The target is an ArsR family transcriptional regulator from an unclassified Psychrobacter.

Target sequence: MDIRQLQTEDNRRSVLWFLLYDPDYQLSDSMLHSCFIAHGKRLSFDLLKTTMQWLCEQGLTTVTTNNGIDNLALTDRGLEVAKGIVNAIGVRDLRPSERAEIQAINGY

Starting nanobody, numbered sequentially rather than by an antibody scheme: QVQLVESGGGSVQAGGSLRLSCAASGTTFSIGIVGWFRQAPGKEREGVAALRIRLGLTYYADSVKGRFTVSLDNAKNTVYLQMNSLKPEDTALYYCAANVPRFNEKRKRDEYDYWGQGTQVTVSA

Computed backbone of the complex, before any changes:
């Protein structure tokens, strides 16, 4: 697997990760872009939109568009993948530390 | 038992600075949303700033943008509100609040589960 594909799979995981940490499991495209910037990740807005489209095609997210702003939300399957309950081909696996954090949160 | 304790309030002249602290026990801030709110006498409580910690996102009310900065110290499990260039209009009781995520249910972003008791900030002309 080349570095480009690794980055693509990491971007997909990152979107699911950011959505998981929203109480309503959804974020606008502009907010998602800001999350990548805040984490030091250089992802163009166009590449973000491509990533969002791929996740929707896989049934992991849905998009609602209002006044030109896309809002991306986890589906039930997307939530399972975000929490690491199931793996999705094309999405980076959760690291052990990420799994441990999610497991600790679910203990509430 | 999640508990939030604010500190750092006090009296200061206009143009001065204060740093408020919000320390948590019974949970970690690193996974949730922490909001700062204020309420002046005779006014409704208003949101001042928020930190969406895992997302790395911040929010500021228009009245405080450029003057207030919210930050997190993970090691101390403490969120700070740095307040610069204070004005008499900033006089209020300041509260911190937390929305701690639960990955098995949906919740509103403005639905804060835990609230501190507040710390008074008084800014004299």
């Amino acid at each position: 697997m080349d570095i480009r594909q690794l980055q693509t799979e990491d971007n997909r995981r990152s979107v699911l990760w950011f959505l998981l940490y929203d109480p309503d499991y959804q974020l606008s495209d502009s907010m998602l872009h800001s999350c990548f910037i805040a984490h030091g990740k250089r992802l163009s807005f166009d590449l973000l939109k491509t990533t969002m489209q791929w996740l929707c095609e896989q049934g992991l997210t849905t998009v609602t568009t209002n006044n030109g702003i896309d809002n991306l939300a986890l589906t039930d399957r997307g939530l399972e993948v975000a929490k690491g309950i199931v793996n999705a081909i094309g999405v980076r696996d959760l690291r052990p530390s990420e799994r441990a954090e999610i497991q600790a949160i679910n203990g509430y | 038992q999640v508990q939030l304790v604010e500190s750092g309030g006090g009296s200061v002249q206009a143009g001065g600075s204060l740093r408020l602290s919000c320390a948590a026990s019974g949970t970690t801030f690193s996974i949730g949303i922490v909001g700062w709110f204020r309420q002046a006498p005779g006014k409704e409580r208003e949101g001042v700033a928020a930190l969406r910690i895992r997302l790395g996102l911040t929010y500021y009310a228009d009245s405080v943008k450029g003057r207030f900065t919210v930050s997190l110290d993970n090691a101390k499990n403490t969120v700070y509100l740095q307040m610069n260039s204070l004005k008499p209009e900033d006089t209020a009781l300041y509260y911190c609040a937390a929305n701690v995520p639960r990955f098995n249910e949906k919740r509103k972003r403005d639905e804060y589960d835990y609230w501190g008791q507040g710390t008074q900030v008084t800014v004299s002309a």

All structures and binding effects here are predicted by computation, and none comes from an experiment.

What happens if the binder's Ile33, in CDR1, is swapped to Val?

Result: Predicted binding is essentially unchanged. Ile33 rests against target Pro23, and the shorter valine loses steady contact with the target. A new salt bridge between binder Lys106 and target Asp24 may compensate. The starting design remains the baseline, the best design so far.

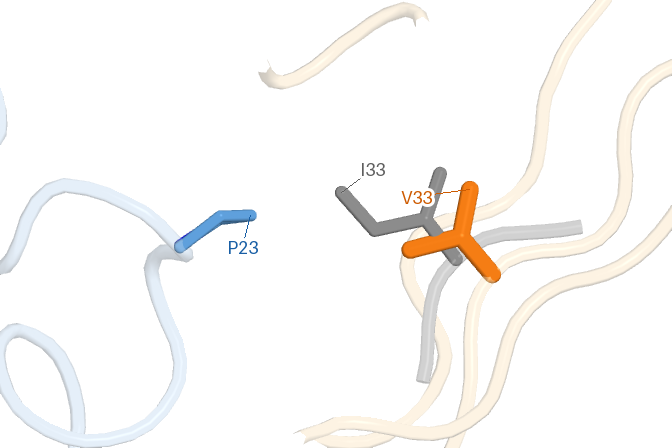
Ile33 to Val beside target Pro23, with the old side chain gray, the new one orange and the target blue. Each close-up shows one of several predicted models, with close polar atoms joined by dashes; a bond that most other predictions lack is treated as absent in the text.

How does a mutant with Leu55 to Trp in CDR2 and Lys106 to His in CDR3 fare?

Result: It shows a large predicted loss. In the baseline, Leu55 nestles against target Phe18, Leu27 and Cys35, while Lys106 lies on target Tyr25. The mutant cannot be placed reliably on the target. Tryptophan may be too bulky for that hydrophobic patch, but either swap could be responsible.

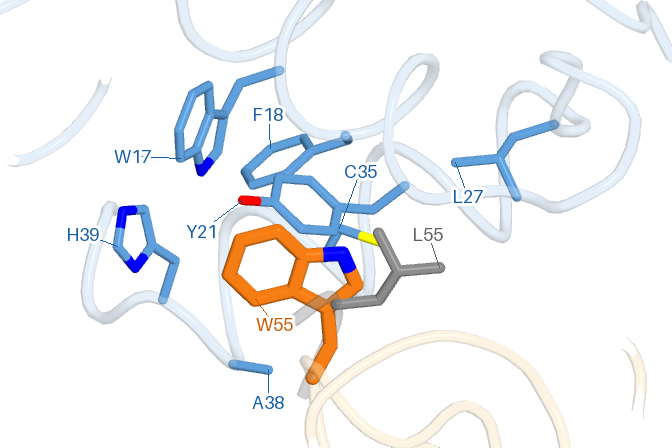
Leu55 to Trp, with target residues including Phe18, Leu27 and Cys35.

What about Arg54 to Leu in CDR2, together with Asn99 to Ser in CDR3?

Result: A large loss is predicted. Arg54 lies against target Trp17 and Tyr21, hydrogen-bonds through its backbone to His39 and forms a salt bridge with Glu101. Binder Asn99 only grazes target Pro23. Leucine cannot supply that salt bridge, a plausible cause, though the mutant has no dependable pose to inspect.

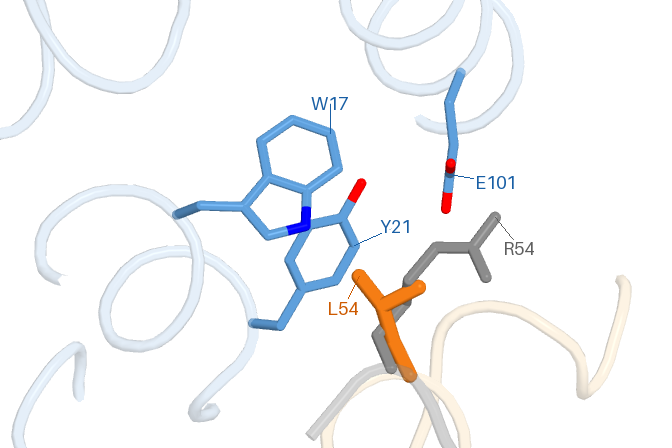
Arg54 to Leu, with target Trp17, Tyr21 and Glu101.

What follows from Leu57 to Ala in CDR2 plus Asn104 to Val in CDR3?

Result: The pair brings a large predicted loss. Leu57 covers target Ser34 and Cys35, while Asn104 brushes target Tyr25, Lys83 and Asn106. Alanine would offer less surface for packing, but the mutant's placement is uncertain and the two effects cannot be separated.

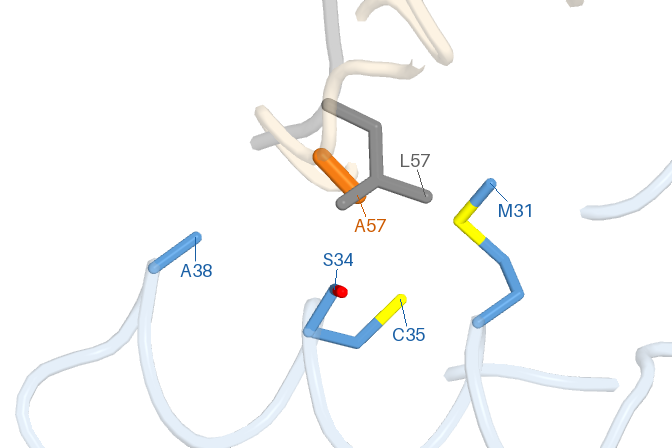
Leu57 to Ala, with target Met31, Ser34, Cys35 and Ala38.

And Leu57 to Met on its own?

Result: This is a predicted loss. The longer, more flexible methionine keeps the contacts with target Ser34 and Cys35 and also reaches Met31. The contacts do not explain the decline, and touching more residues need not mean a better fit.

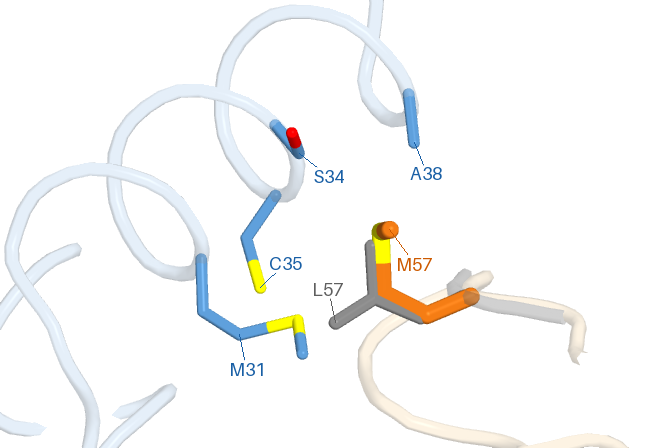
Leu57 to Met, with target Met31, Ser34, Cys35 and Ala38.

What if Leu55 to Phe in CDR2 is paired with Phe103 to Leu in CDR3?

Result: The predicted loss is large, and no reliable binding mode emerges. In the baseline, Phe103 sits among target Leu20, Tyr21, Lys83, Ile102 and Ile105, with its backbone bonded to Tyr25 and Lys83. The mutant may underfill this pocket while crowding the patch that Leu55 occupies.

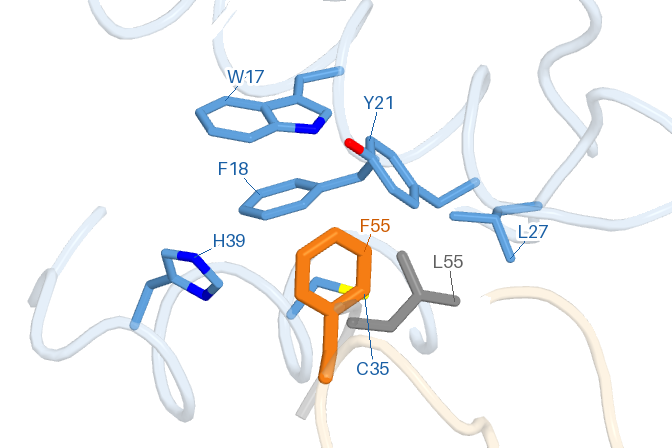
Leu55 to Phe, with target residues including Phe18, Leu27 and Cys35.

What does Asn99 to Gln do in CDR3?

Result: It gives a predicted gain. Glutamine keeps the amide and adds a methylene, which apparently supplies the reach to pack against target Pro23. Elsewhere, binder Asn104 gains a backbone hydrogen bond to target Tyr25 and binder Lys106 meets target Asp24, while binder Arg54 leaves target Trp17. Gln99 is carried forward in the new baseline.

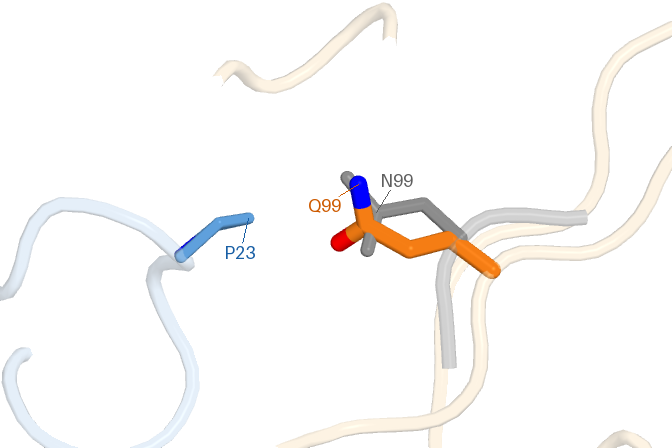
Asn99 to Gln, with target Pro23.

How does Asn104 to Ser, also in CDR3, compare with this baseline?

Result: The swap produces a predicted loss. Serine is smaller but still polar, and it keeps the backbone hydrogen bond to target Tyr25, so the contacts leave the cause unclear.

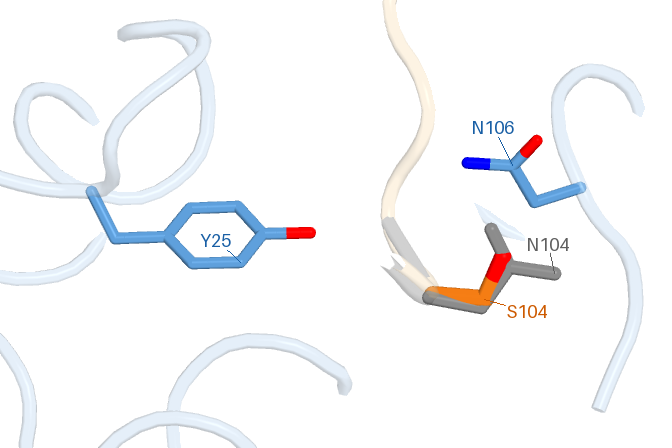
Asn104 to Ser, with target Tyr25 and Asn106.

What comes of Arg52 to Lys in CDR2 with Glu105 to Leu in CDR3?

Result: A loss is predicted. Lys52 preserves the salt bridge to target Asp22, and Leu105 trades a backbone hydrogen bond to target Tyr25 for packing on Tyr25, Asp76 and Leu79. The cost may lie further along CDR3, where Lys106 leaves target Asp24, Arg107 loses its backbone bond to target Pro23, and Arg109 loses its salt bridge to target Asp22.

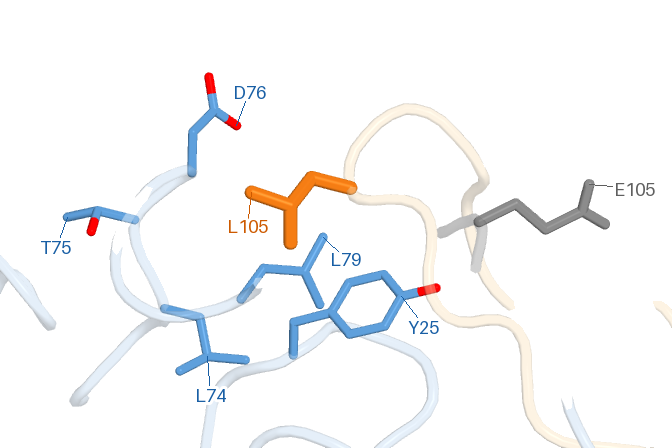
Glu105 to Leu, with the old binder laid onto the new pose near target Tyr25, Asp76 and Leu79.

What about Ile31 to Leu in CDR1 and Leu55 to Ile in CDR2?

Result: Together they give a predicted loss. Position 31 gives up its faint contact with target Tyr21 and Glu101. Ile55 retains target Phe18 and Cys35 but misses Leu27, although binder Leu57 picks up target Met31. Branching closer to the backbone may suit position 55 less well, but that swap is not isolated.

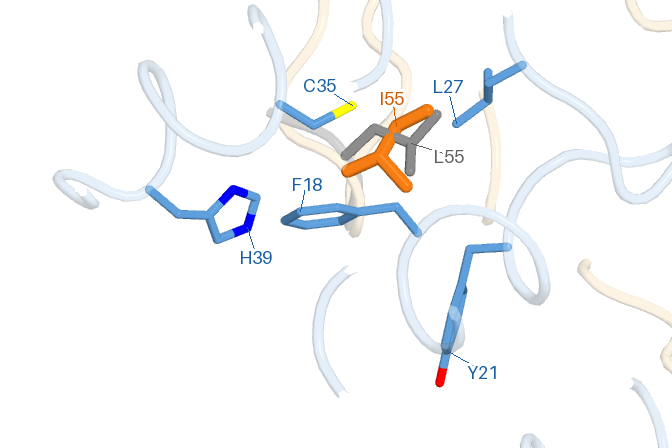
Leu55 to Ile, with target residues including Phe18, Leu27 and Cys35.

How does the binder respond to Gly56 to Ser in CDR2 and Phe103 to Trp in CDR3?

Result: It suffers a large predicted loss. Ser56, like glycine, only skims target Ala38 and His39. Trp103 keeps target Asn106 but loses the rest of the pocket and the backbone bonds to target Tyr25 and Lys83. This suggests that the larger ring does not fit, though Ser56 may contribute.

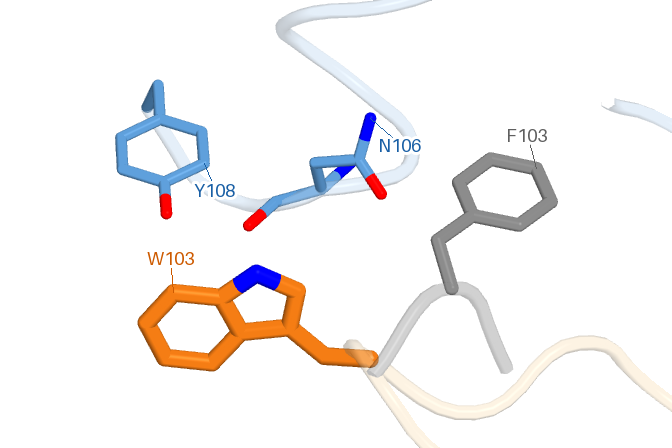
Phe103 to Trp, with the old binder laid onto the new pose near target Asn106 and Tyr108.

What does Phe103 to Leu do alone?

Result: It leads to a predicted loss. Leucine keeps the backbone bonds and still meets target Leu20, Ile102 and Ile105, but no longer packs against Tyr21, Lys83 or Asn106. A smaller hydrophobic side chain seems to fill only part of the pocket.

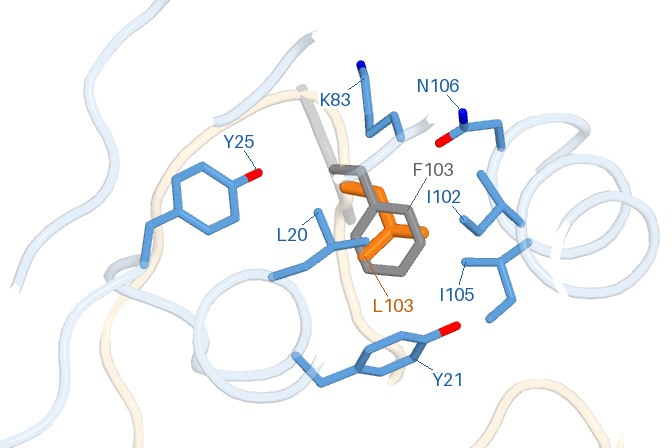
Phe103 to Leu, with target residues including Leu20, Tyr21, Lys83 and Ile105.

And Phe103 to Tyr?

Result: Here the predicted loss is large. Tyrosine adds only a hydroxyl, yet it forfeits the pocket and merely grazes target Asn106 and Tyr108. Binder Arg102 and Asn104 also lose their backbone bonds to target Tyr25. The snug, largely nonpolar site probably accommodates a hydroxyl poorly.

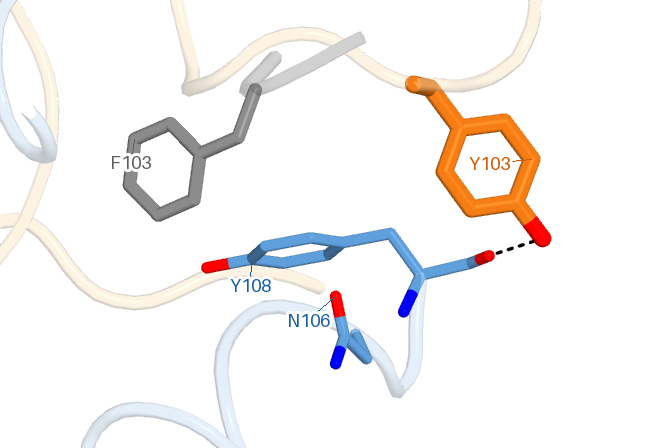
Phe103 to Tyr, with the old binder laid onto the new pose near target Asn106 and Tyr108.

What happens with Gly56 to Leu in CDR2 and Pro101 to Ile in CDR3?

Result: A gain is predicted. Leu56 packs against target Ala38 and His39, which glycine hardly reaches. Ile101 keeps proline's contact with target Ile105 and adds Tyr21, and binder Leu57 gains target Met31. The added nonpolar packing seems to outweigh the lost backbone bonds from binder Asn104 and Glu105 to target Tyr25. Neither swap can be credited alone, and both join Gln99 in the baseline.

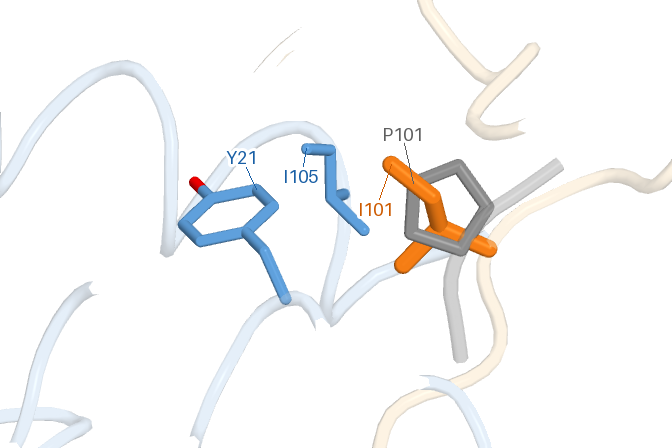
Pro101 to Ile, with target Tyr21 and Ile105.

On this baseline, what do Phe103 to Tyr and Arg107 to Ser do in CDR3?

Result: They cause a large predicted loss. This time Tyr103 packs against target Leu20, Lys83, Ile105 and Asn106, but lacks phenylalanine's contacts with Tyr21 and Ile102. Ser107 touches target Pro23 without arginine's backbone bond to it. Both may matter, and tyrosine's earlier showing alone makes it a likely contributor.

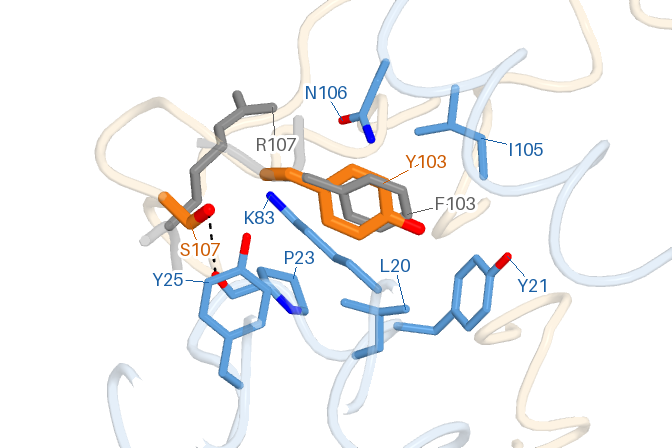
Phe103 to Tyr and Arg107 to Ser, with target residues including Leu20, Tyr21, Pro23 and Lys83.

How about Ser30 to Thr in CDR1 with Arg54 to Lys in CDR2?

Result: Predicted binding holds about level, and the baseline stays. Thr30 loses serine's contact with target Tyr108. Lys54 reproduces arginine's packing on target Tyr21, backbone bond to His39 and salt bridge with Glu101, suggesting that either long, positive side chain can serve.

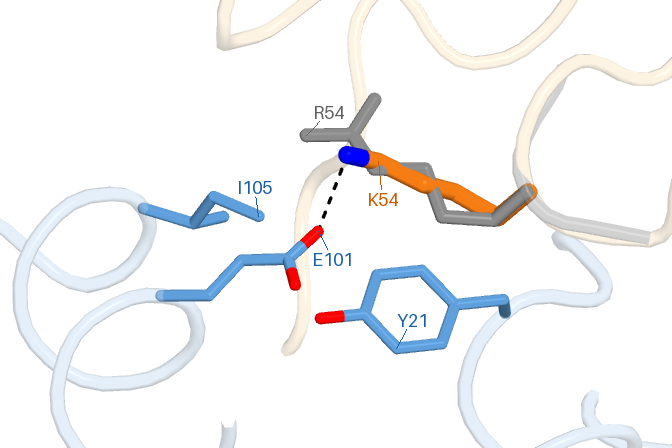
Arg54 to Lys, with target Tyr21, Glu101 and Ile105.

What is the effect of Phe103 to Val in CDR3?

Result: The outcome is a predicted loss. Valine retains target Leu20, Lys83 and Ile105 and the backbone bond to Tyr25, but falls short of Tyr21 and Ile102. New hydrogen bonds from binder Asn104 and Glu105 apparently cannot make up for the missing ring.

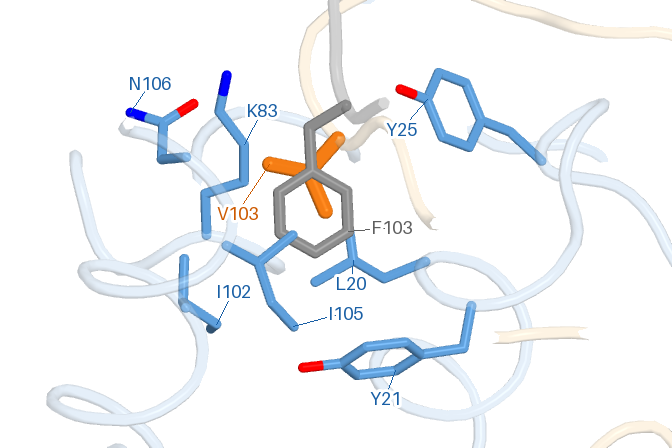
Phe103 to Val, with target residues including Leu20, Tyr21, Ile102 and Ile105.

What if CDR2 takes both Leu55 to Phe and Leu57 to Lys?

Result: A large predicted loss follows. Phe55 keeps leucine's partners and adds target Tyr21, Asp22 and Met31. Lys57 holds target Met31 but loses Ser34 and Cys35, and binder Ile33 leaves target Pro23. Extra bulk at 55, a charge on the mostly nonpolar surface at 57, or both may be to blame.

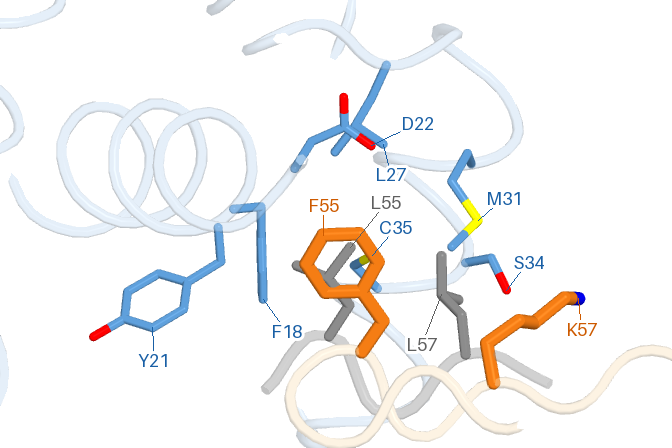
Leu55 to Phe and Leu57 to Lys, with target residues including Phe18, Met31, Ser34 and Cys35.

The best design overall carries Gly56 to Leu, Asn99 to Gln and Pro101 to Ile. It shows a large predicted gain over the start, with a confidently modelled interface.

Final sequence: QVQLVESGGGSVQAGGSLRLSCAASGTTFSIGIVGWFRQAPGKEREGVAALRIRLLLTYYADSVKGRFTVSLDNAKNTVYLQMNSLKPEDTALYYCAAQVIRFNEKRKRDEYDYWGQGTQVTVSA

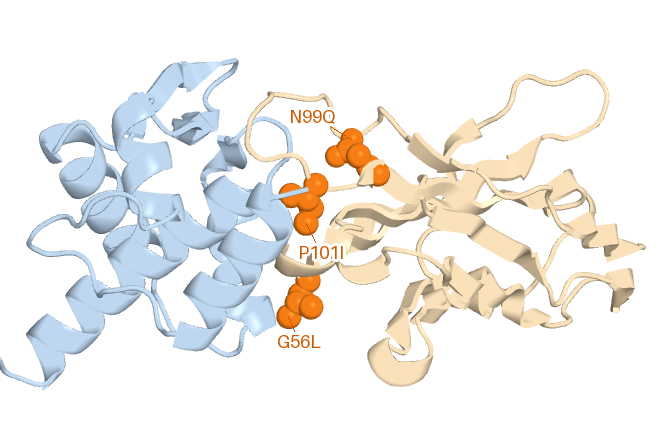
The final complex, with the target pale blue, the binder pale orange and the side chains that differ from the start as orange spheres.

For this target, the predictions favor closely fitted hydrophobic side chains in two places. In CDR3, Phe103 fills the pocket of target Leu20, Tyr21, Lys83, Ile102 and Ile105, with binder Ile101 alongside. In CDR2, leucines at 55, 56 and 57 cover target Phe18, Leu27 and the helical face from Met31 to His39. Leu56 and Ile101 are supported only as a pair.

Around these, the predictions favor keeping positive side chains at binder positions 52 and 109 for target Asp22, and arginine or lysine at 54 for target Glu101. They also favor Gln99 against target Pro23, asparagine over serine at binder position 104, and a CDR3 backbone that bonds to target Pro23 and Tyr25.

The clearest thing to avoid is replacing Phe103, where smaller aliphatic residues cost predicted binding and tyrosine costs much more. Methionine at 57 is also disfavored. Tryptophan at 103, aromatic residues or isoleucine at 55, and alanine or lysine at 57 all look unpromising, though each appears only alongside another swap.